A phenylalanine near the C-terminus is the landmark of this site on an AMMECR1 domain-containing protein from Acidobacteriota. It lies beside a largely hydrophobic strand whose backbone is open to pairing. Our 70-residue minibinder lays its first strand along that edge and its helix against the phenylalanine.

Target: MPITLDEAAELEISLSVLSPLRTVQPERVEVGRHGLLVSLHQHRGLLLPQVPIEHGWDRITFLEQTCRKAGLPADAWRAGAQIEVFTAEVFGDRDRD

Starting binder: MRKLTFVIEKEGDYAYAKAYLNLTDGSVIEIEYAKKNPTREDYYELLKEIRRVIEEEAKKGRLVLRKPPF

Nothing here is measured: both the structures and the outcomes are computational predictions. Each mutant is built on the best design so far, the baseline, and compared with it. Replacements are always in the binder.

## Mutant 1: Y44W + R51M

In the helix, Y44 rests on target F91. R51 lies against target I13, hydrogen-bonds to the backbone of A8 and L11, and forms a salt bridge with D93, despite nearby R94. The mutant's predicted grip on the target loosens. W44 adds contact with target G92 and M51 still covers I13, but methionine cannot supply arginine's polar bonds, a plausible cause.

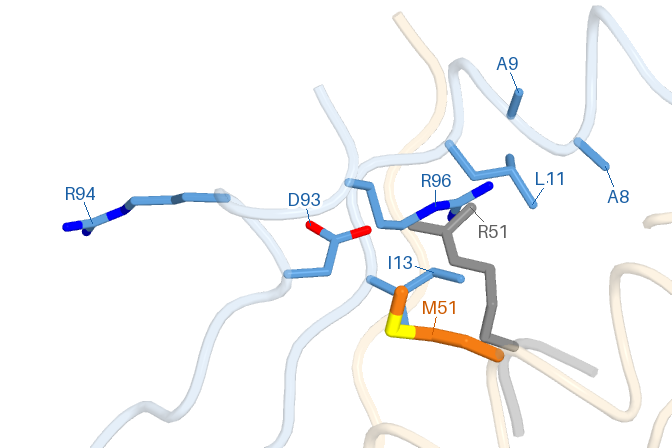
R51M near target A8, L11, I13 and D93, with the old side chain gray, the new one orange and target residues blue. These views use one predicted model apiece and draw its polar contacts as dashes; some don't hold up in repeat predictions, and the text doesn't count them.

## Mutant 2: F6Y + I8V + P69S

Strand residues F6 and I8 pair with the target backbone from S14 to L18, with F6 against I13 and I8 against L15 and V17. Loop residue P69 has no stable partner. Relative to the baseline, this is predicted to be a better binder, and all three replacements carry forward. Y6 and V8 keep the same partners and S69 only grazes target K69, so the contacts do not explain the gain.

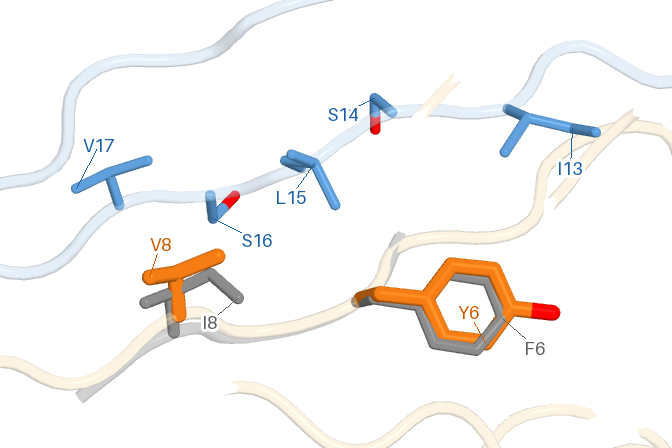
I8V and F6Y along target I13 to V17.

## Mutant 3: K3A + K59A

Strand residue K3 leans on target E12, and helix residue K59 on target L5. Mutant versus baseline: predicted to be equivalent, so the baseline stands. A3 scarcely reaches E12, while A59 still meets L5. Neither lysine's charge seems to contribute much.

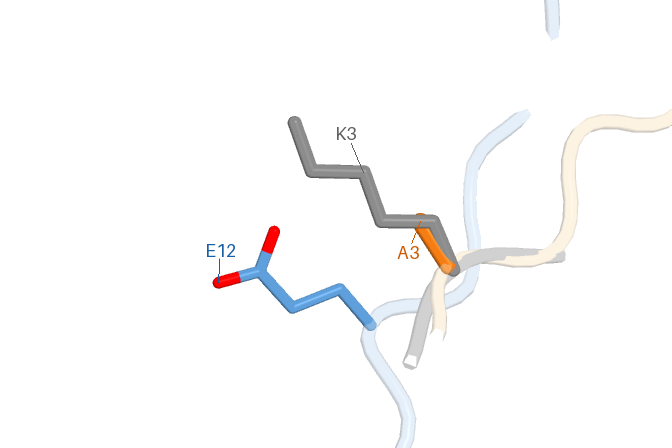
K3A beside target E12.

## Mutant 4: L4Y + Y44R + L63N

L4 pairs with the backbone of target E12 and S14, Y44 covers target F91, and loop residue L63 both contacts target I3 and bonds to its backbone. Together, the replacements give a severely compromised predicted affinity. Y4 adds target L11 and N63 stays by I3, but R44 leaves F91 and merely brushes the target's tail. Losing aromatic cover and making a hydrophobic contact polar could both cost.

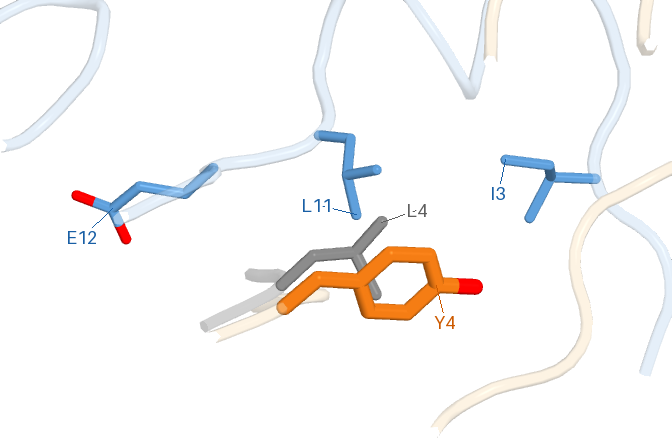
L4Y near target I3, L11 and E12.

## Mutant 5: V7H + R51W + A58Y

Strand residue V7 touches target L18, R51 bridges target D93 and the A8 and L11 backbone, and helix residue A58 faces target I3. The computed verdict on binding is much worse. No reliable docking emerges, so I cannot read new contacts. Three larger rings may crowd the interface, and tryptophan cannot form arginine's salt bridge.

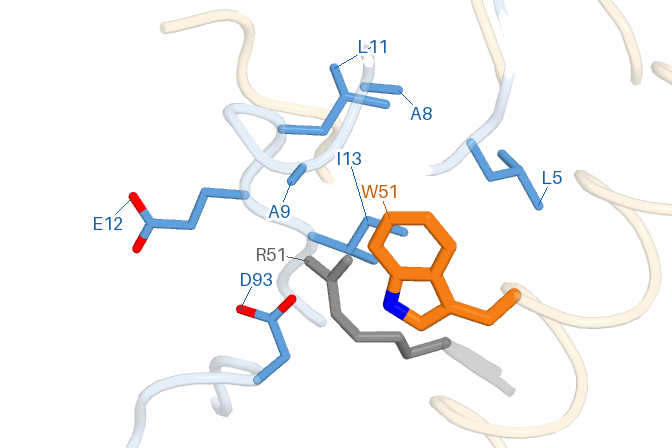
R51W near target A8, L11, I13 and D93.

## Mutant 6: E41D + K59A

Helix residue E41 has no persistent contact, and K59 rests against target L5. The modelled grip neither tightens nor loosens, and the baseline is unchanged. A59 retains L5, and D41 forms a salt bridge with target R96. That bridge may be worth little because exposed charges are already well solvated.

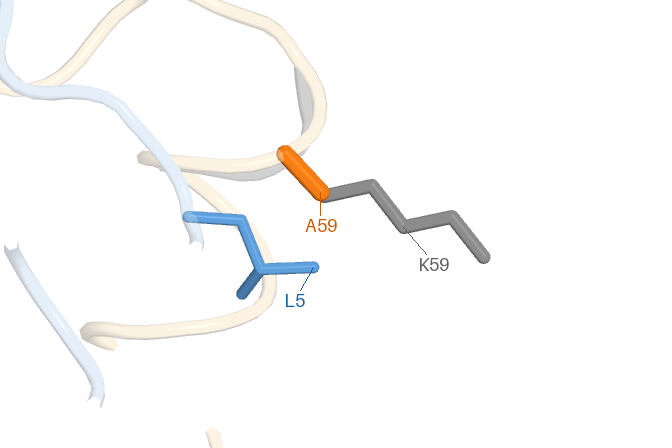
K59A beside target L5.

## Mutant 7: Y6E + V8M + E55R

Y6 lies on target I13, V8 on target L15 and V17, and helix residue E55 on target L5. Against the baseline, this is predicted to be a far poorer binder. Its placement is too uncertain to assign contacts. I suspect that a charge at 6 and a longer side chain at 8 upset the paired strands, though the charge reversal at 55 could contribute.

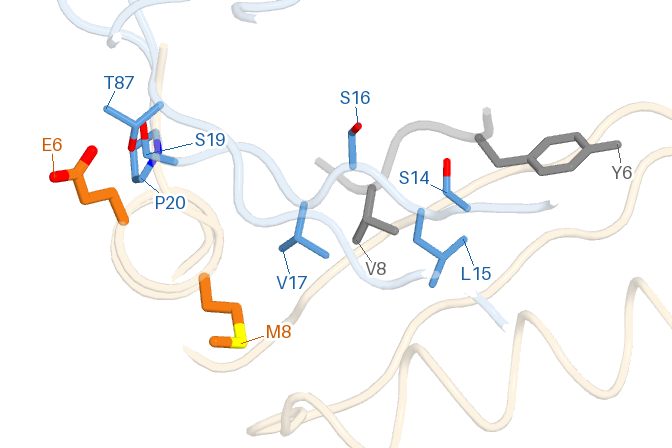
V8M and Y6E near target S14 to V17, with the mutant laid onto the earlier design's pose.

## Mutant 8: E55D + F70L

E55 contacts target L5, and the terminal F70 makes a backbone hydrogen bond to target K69. This pair versus the baseline: equivalent in the prediction, and not retained. Both contacts survive, and L70 also reaches target H55 and W57. A chain end may be too mobile to profit from the extra packing.

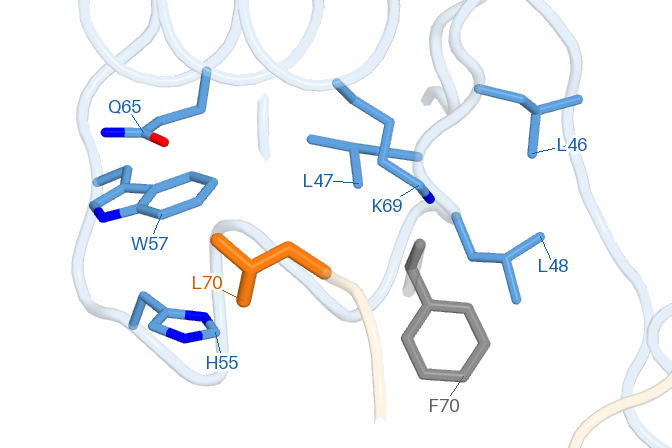
F70L near target H55, W57 and K69.

## Mutant 9: E9F + E41D

Strand residue E9 only skims target L18, and E41 has no regular partner. Introducing these improves the predicted affinity, and both join the baseline. F9 settles on target L18 and L46, and binder F70 also reaches L46. D41 makes no lasting contact here and brought no gain alongside K59A, so the likelier cause is phenylalanine covering leucines that glutamate suits poorly.

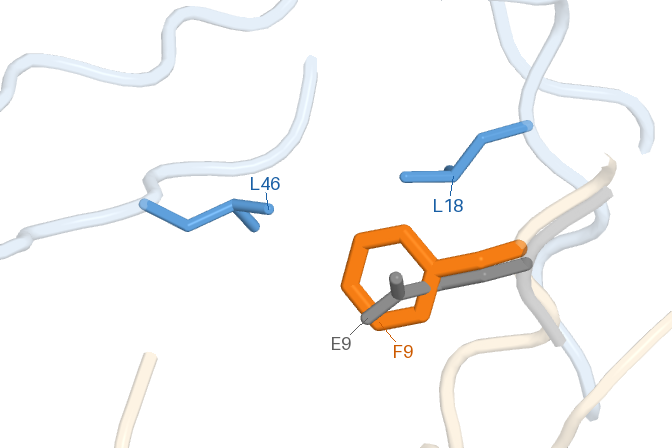
E9F beside target L18 and L46.

## Mutant 10: R2Y + K3L + E55D

Loop residue R2 pairs with the backbone of target E12, and K3 leans on that same residue. E55 touches target L5 and now forms a salt bridge with R94. Binding, as modelled, is worsened. Y2 adds target L11 and L3 keeps E12, but D55 loses the bridge and binder F70 leaves target L46. Those losses may matter, as may removing positive charges near E12, though E55D and K3A were tolerated earlier.

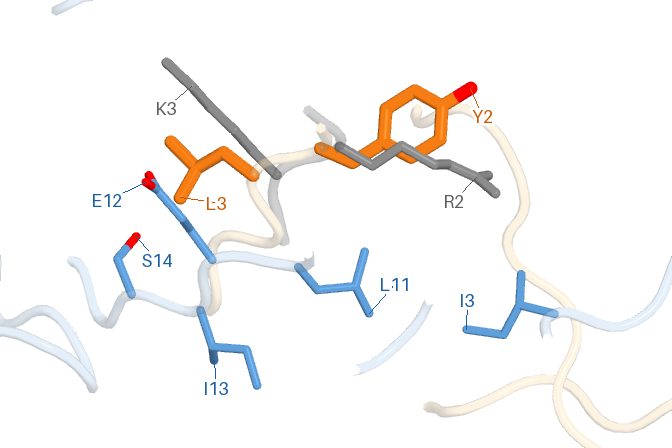
R2Y and K3L near target L11, E12 and I13.

## Mutant 11: V7L + R40P

V7 touches target L18, while helix residue R40 lies on target F91 and forms a salt bridge with E89. The predicted grip tightens, and both replacements enter the baseline. L7 shifts to target L46 and L48, and P40 keeps F91 without the bridge. Binder L4 gains target L11, and Y44 gains a hydrogen bond to target D95. Leucine's longer reach may help, as may proline near the helix start; their effects are not separated.

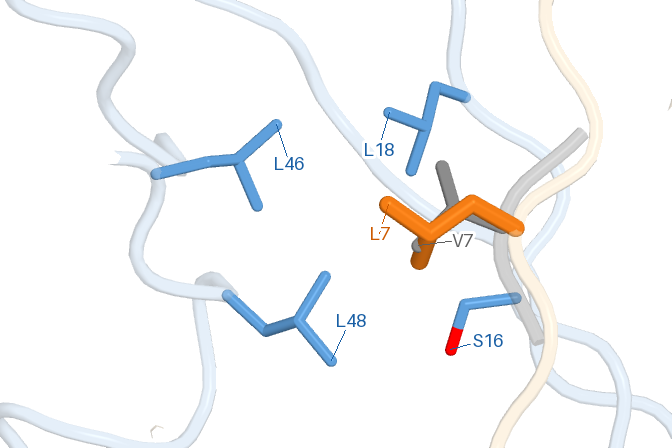
V7L among target S16, L18, L46 and L48.

## Mutant 12: Y6Q + Y44F + L63S

Y6 covers target I13, Y44 meets target F91 and R96 and bonds to D95, and L63 holds target I3. Relative to the baseline, these make a much poorer predicted binder. Q6 trades I13 for L15, F44 retains only F91, and S63 slips to target P2. Binder L65 also loses target I3 and L11. Lost hydrophobic cover and the missing hydroxyl at 44 probably share the blame.

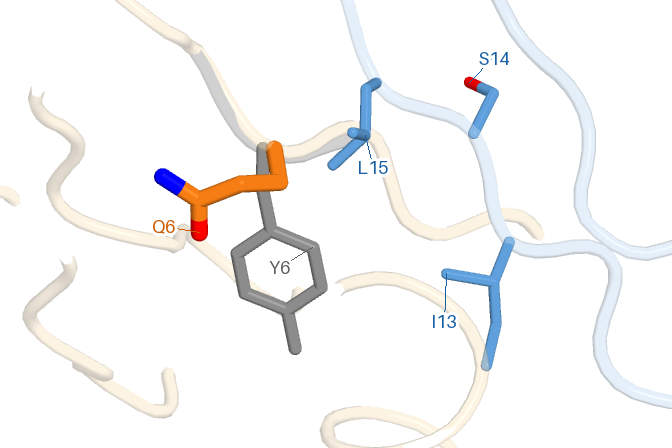
Y6Q beside target I13, S14 and L15.

## Mutant 13: R2I + K10L

R2 pairs with target E12, and strand residue K10 rests on target V17. Compared with the baseline, predicted binding is equivalent, so neither is kept. I2 picks up target L11 as binder L4 loses it, and L10 adds packing and backbone pairing with target L18. The gains and losses may cancel, and neither positive charge appears essential.

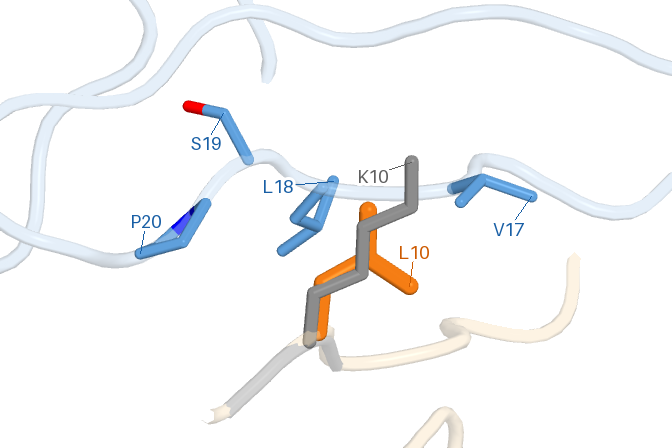
K10L near target V17 to P20.

## Mutant 14: R2Y + L7Y

R2 bonds to the backbone of target E12, and L7 sits on target L46 and L48. With these replacements, the computed affinity is badly compromised. Y2 touches target L11, and Y7 spreads onto S16 and L18 while keeping both earlier partners. Binder S69 loses its bond to target K69. The ring at 7 may be too bulky, but R2Y also appeared in an earlier weaker mutant.

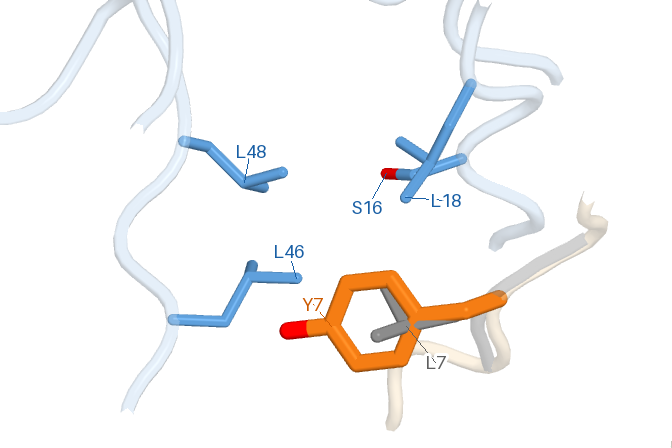
L7Y among target S16, L18, L46 and L48.

## Mutant 15: V8F + R51H

V8 fits against target L15 and V17, and R51 links the target's A8 and L11 backbone to D93. The predicted verdict is greatly worsened binding. F8 keeps its partners, but binder L47 loses target F91, perhaps because the ring displaces the helix. H51 hydrogen-bonds to D93 without the salt bridge or the backbone bonds, suggesting that it lacks arginine's reach and charge.

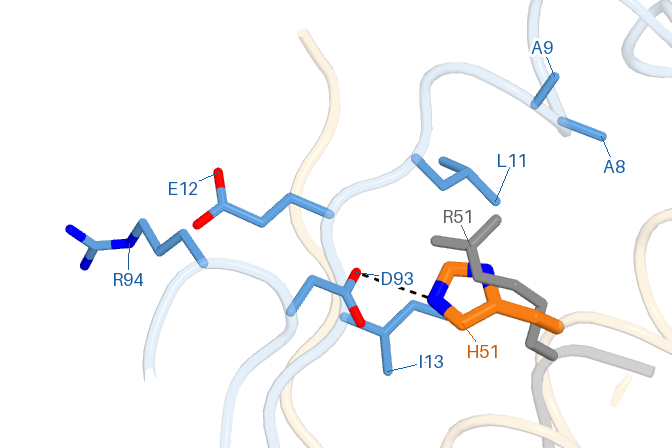
R51H near target A8, L11, I13 and D93.

## Mutant 16: K10L + I54M

K10 contacts target V17, while helix residue I54 lies just at the edge of target A8, L11 and I13. The expected grip is unchanged, as is the baseline. L10 again pairs with target L18, and M54 reaches L11 and I13. However, binder L4 loses L11 and L7 loses target L46, so packing seems redistributed more than improved.

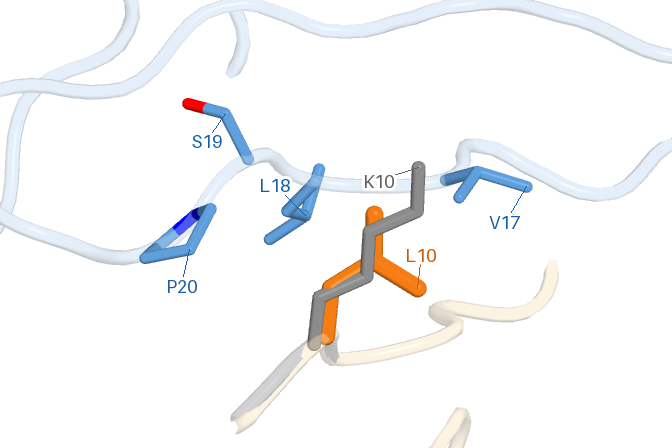
K10L beside target V17, L18 and P20.

## Mutant 17: R51F + A58N + L63H

R51 ties target D93 to the A8 and L11 backbone, A58 lightly brushes the target's I3 to L5 stretch and A8, and L63 holds target I3. The result is predicted to be a far poorer binder than the baseline. It has no trustworthy bound arrangement. Phenylalanine cannot reproduce arginine's polar network, and more polar side chains probably suit I3 badly.

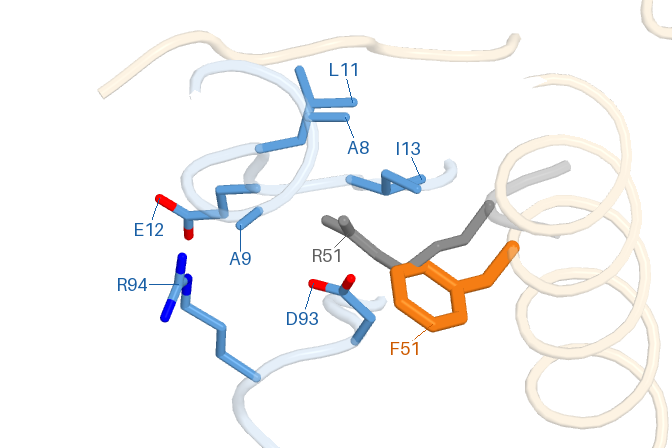
R51F near target A8, L11, I13 and D93.

## Mutant 18: K59A + L65I

K59 touches target L5, and loop residue L65 spans target I3 and L11. Mutant against baseline: equivalent by prediction, and not carried forward. A59 keeps L5, while I65 keeps I3 but gives up L11. That contact appears dispensable while a hydrophobic side chain remains on I3.

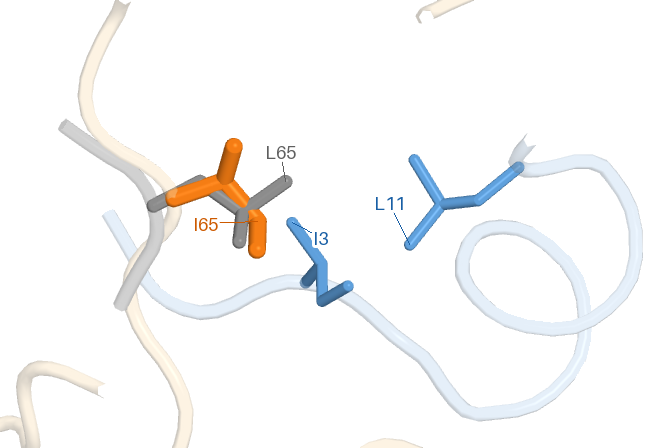
L65I beside target I3 and L11.

## Mutant 19: L4V + L7F + F70E

L4 touches target L11, L7 covers target L46 and L48, and F70 now also rests on L48. Once these are introduced, predicted affinity falls sharply. V4 keeps its contacts, F7 exchanges L46 for target S16 and L18, and E70 has no stable partner. Another ring at 7 coincides with a large loss, though removing hydrophobic cover at 70 may matter too.

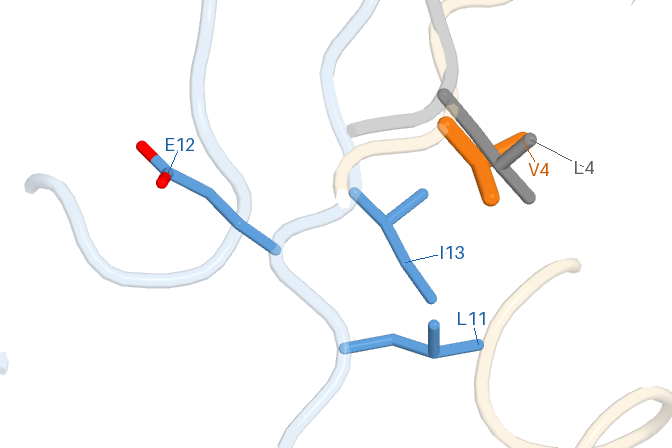
L4V near target L11, E12 and I13.

## What this target wants

The best design is mutant 11, carrying F6Y + V7L + I8V + E9F + R40P + E41D + P69S. It is predicted to bind far better than the starting design, with a confidently modelled interface.

Final binder: MRKLTYLVFKEGDYAYAKAYLNLTDGSVIEIEYAKKNPTPDDYYELLKEIRRVIEEEAKKGRLVLRKPSF

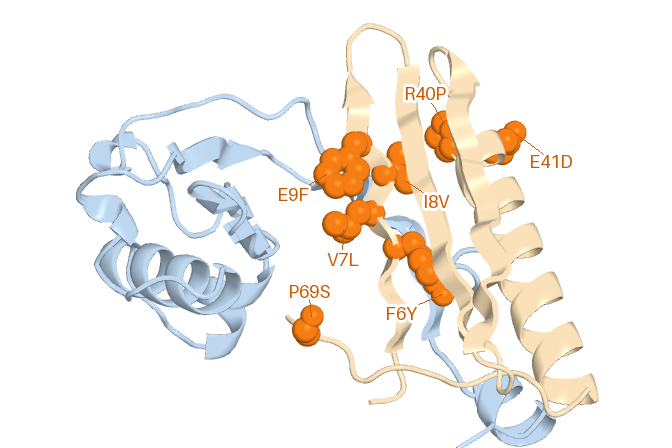
The final complex, with the target pale blue, the binder pale orange and side chains that differ from the start as orange spheres.

The predictions favor a binder strand paired with target E12 to L18 and carrying well-sized hydrophobic side chains. That means an aromatic at 6 over target I13, leucine at 7 on L46 and L48, compact valine at 8 against L15 and V17, and phenylalanine at 9 on L18.

In the helix, they favor arginine at 51, joining target D93 to the A8 and L11 backbone, and tyrosine at 44, covering F91 and bonding to D95. Binder P40, Y43 and L47 complete the packing around F91, although the latter two were never varied. Beyond the helix, leucine at 63 suits target I3.

The predictions disfavor rings at 7, larger side chains at 8, polar ones at 6 or 63, tyrosine at 2, and every replacement tried at 4, 44 or 51. These changes all came in combinations, so individual blame is inferred. Positions 10 and 59 look tolerant, and extra contacts alone do not reliably improve predicted binding.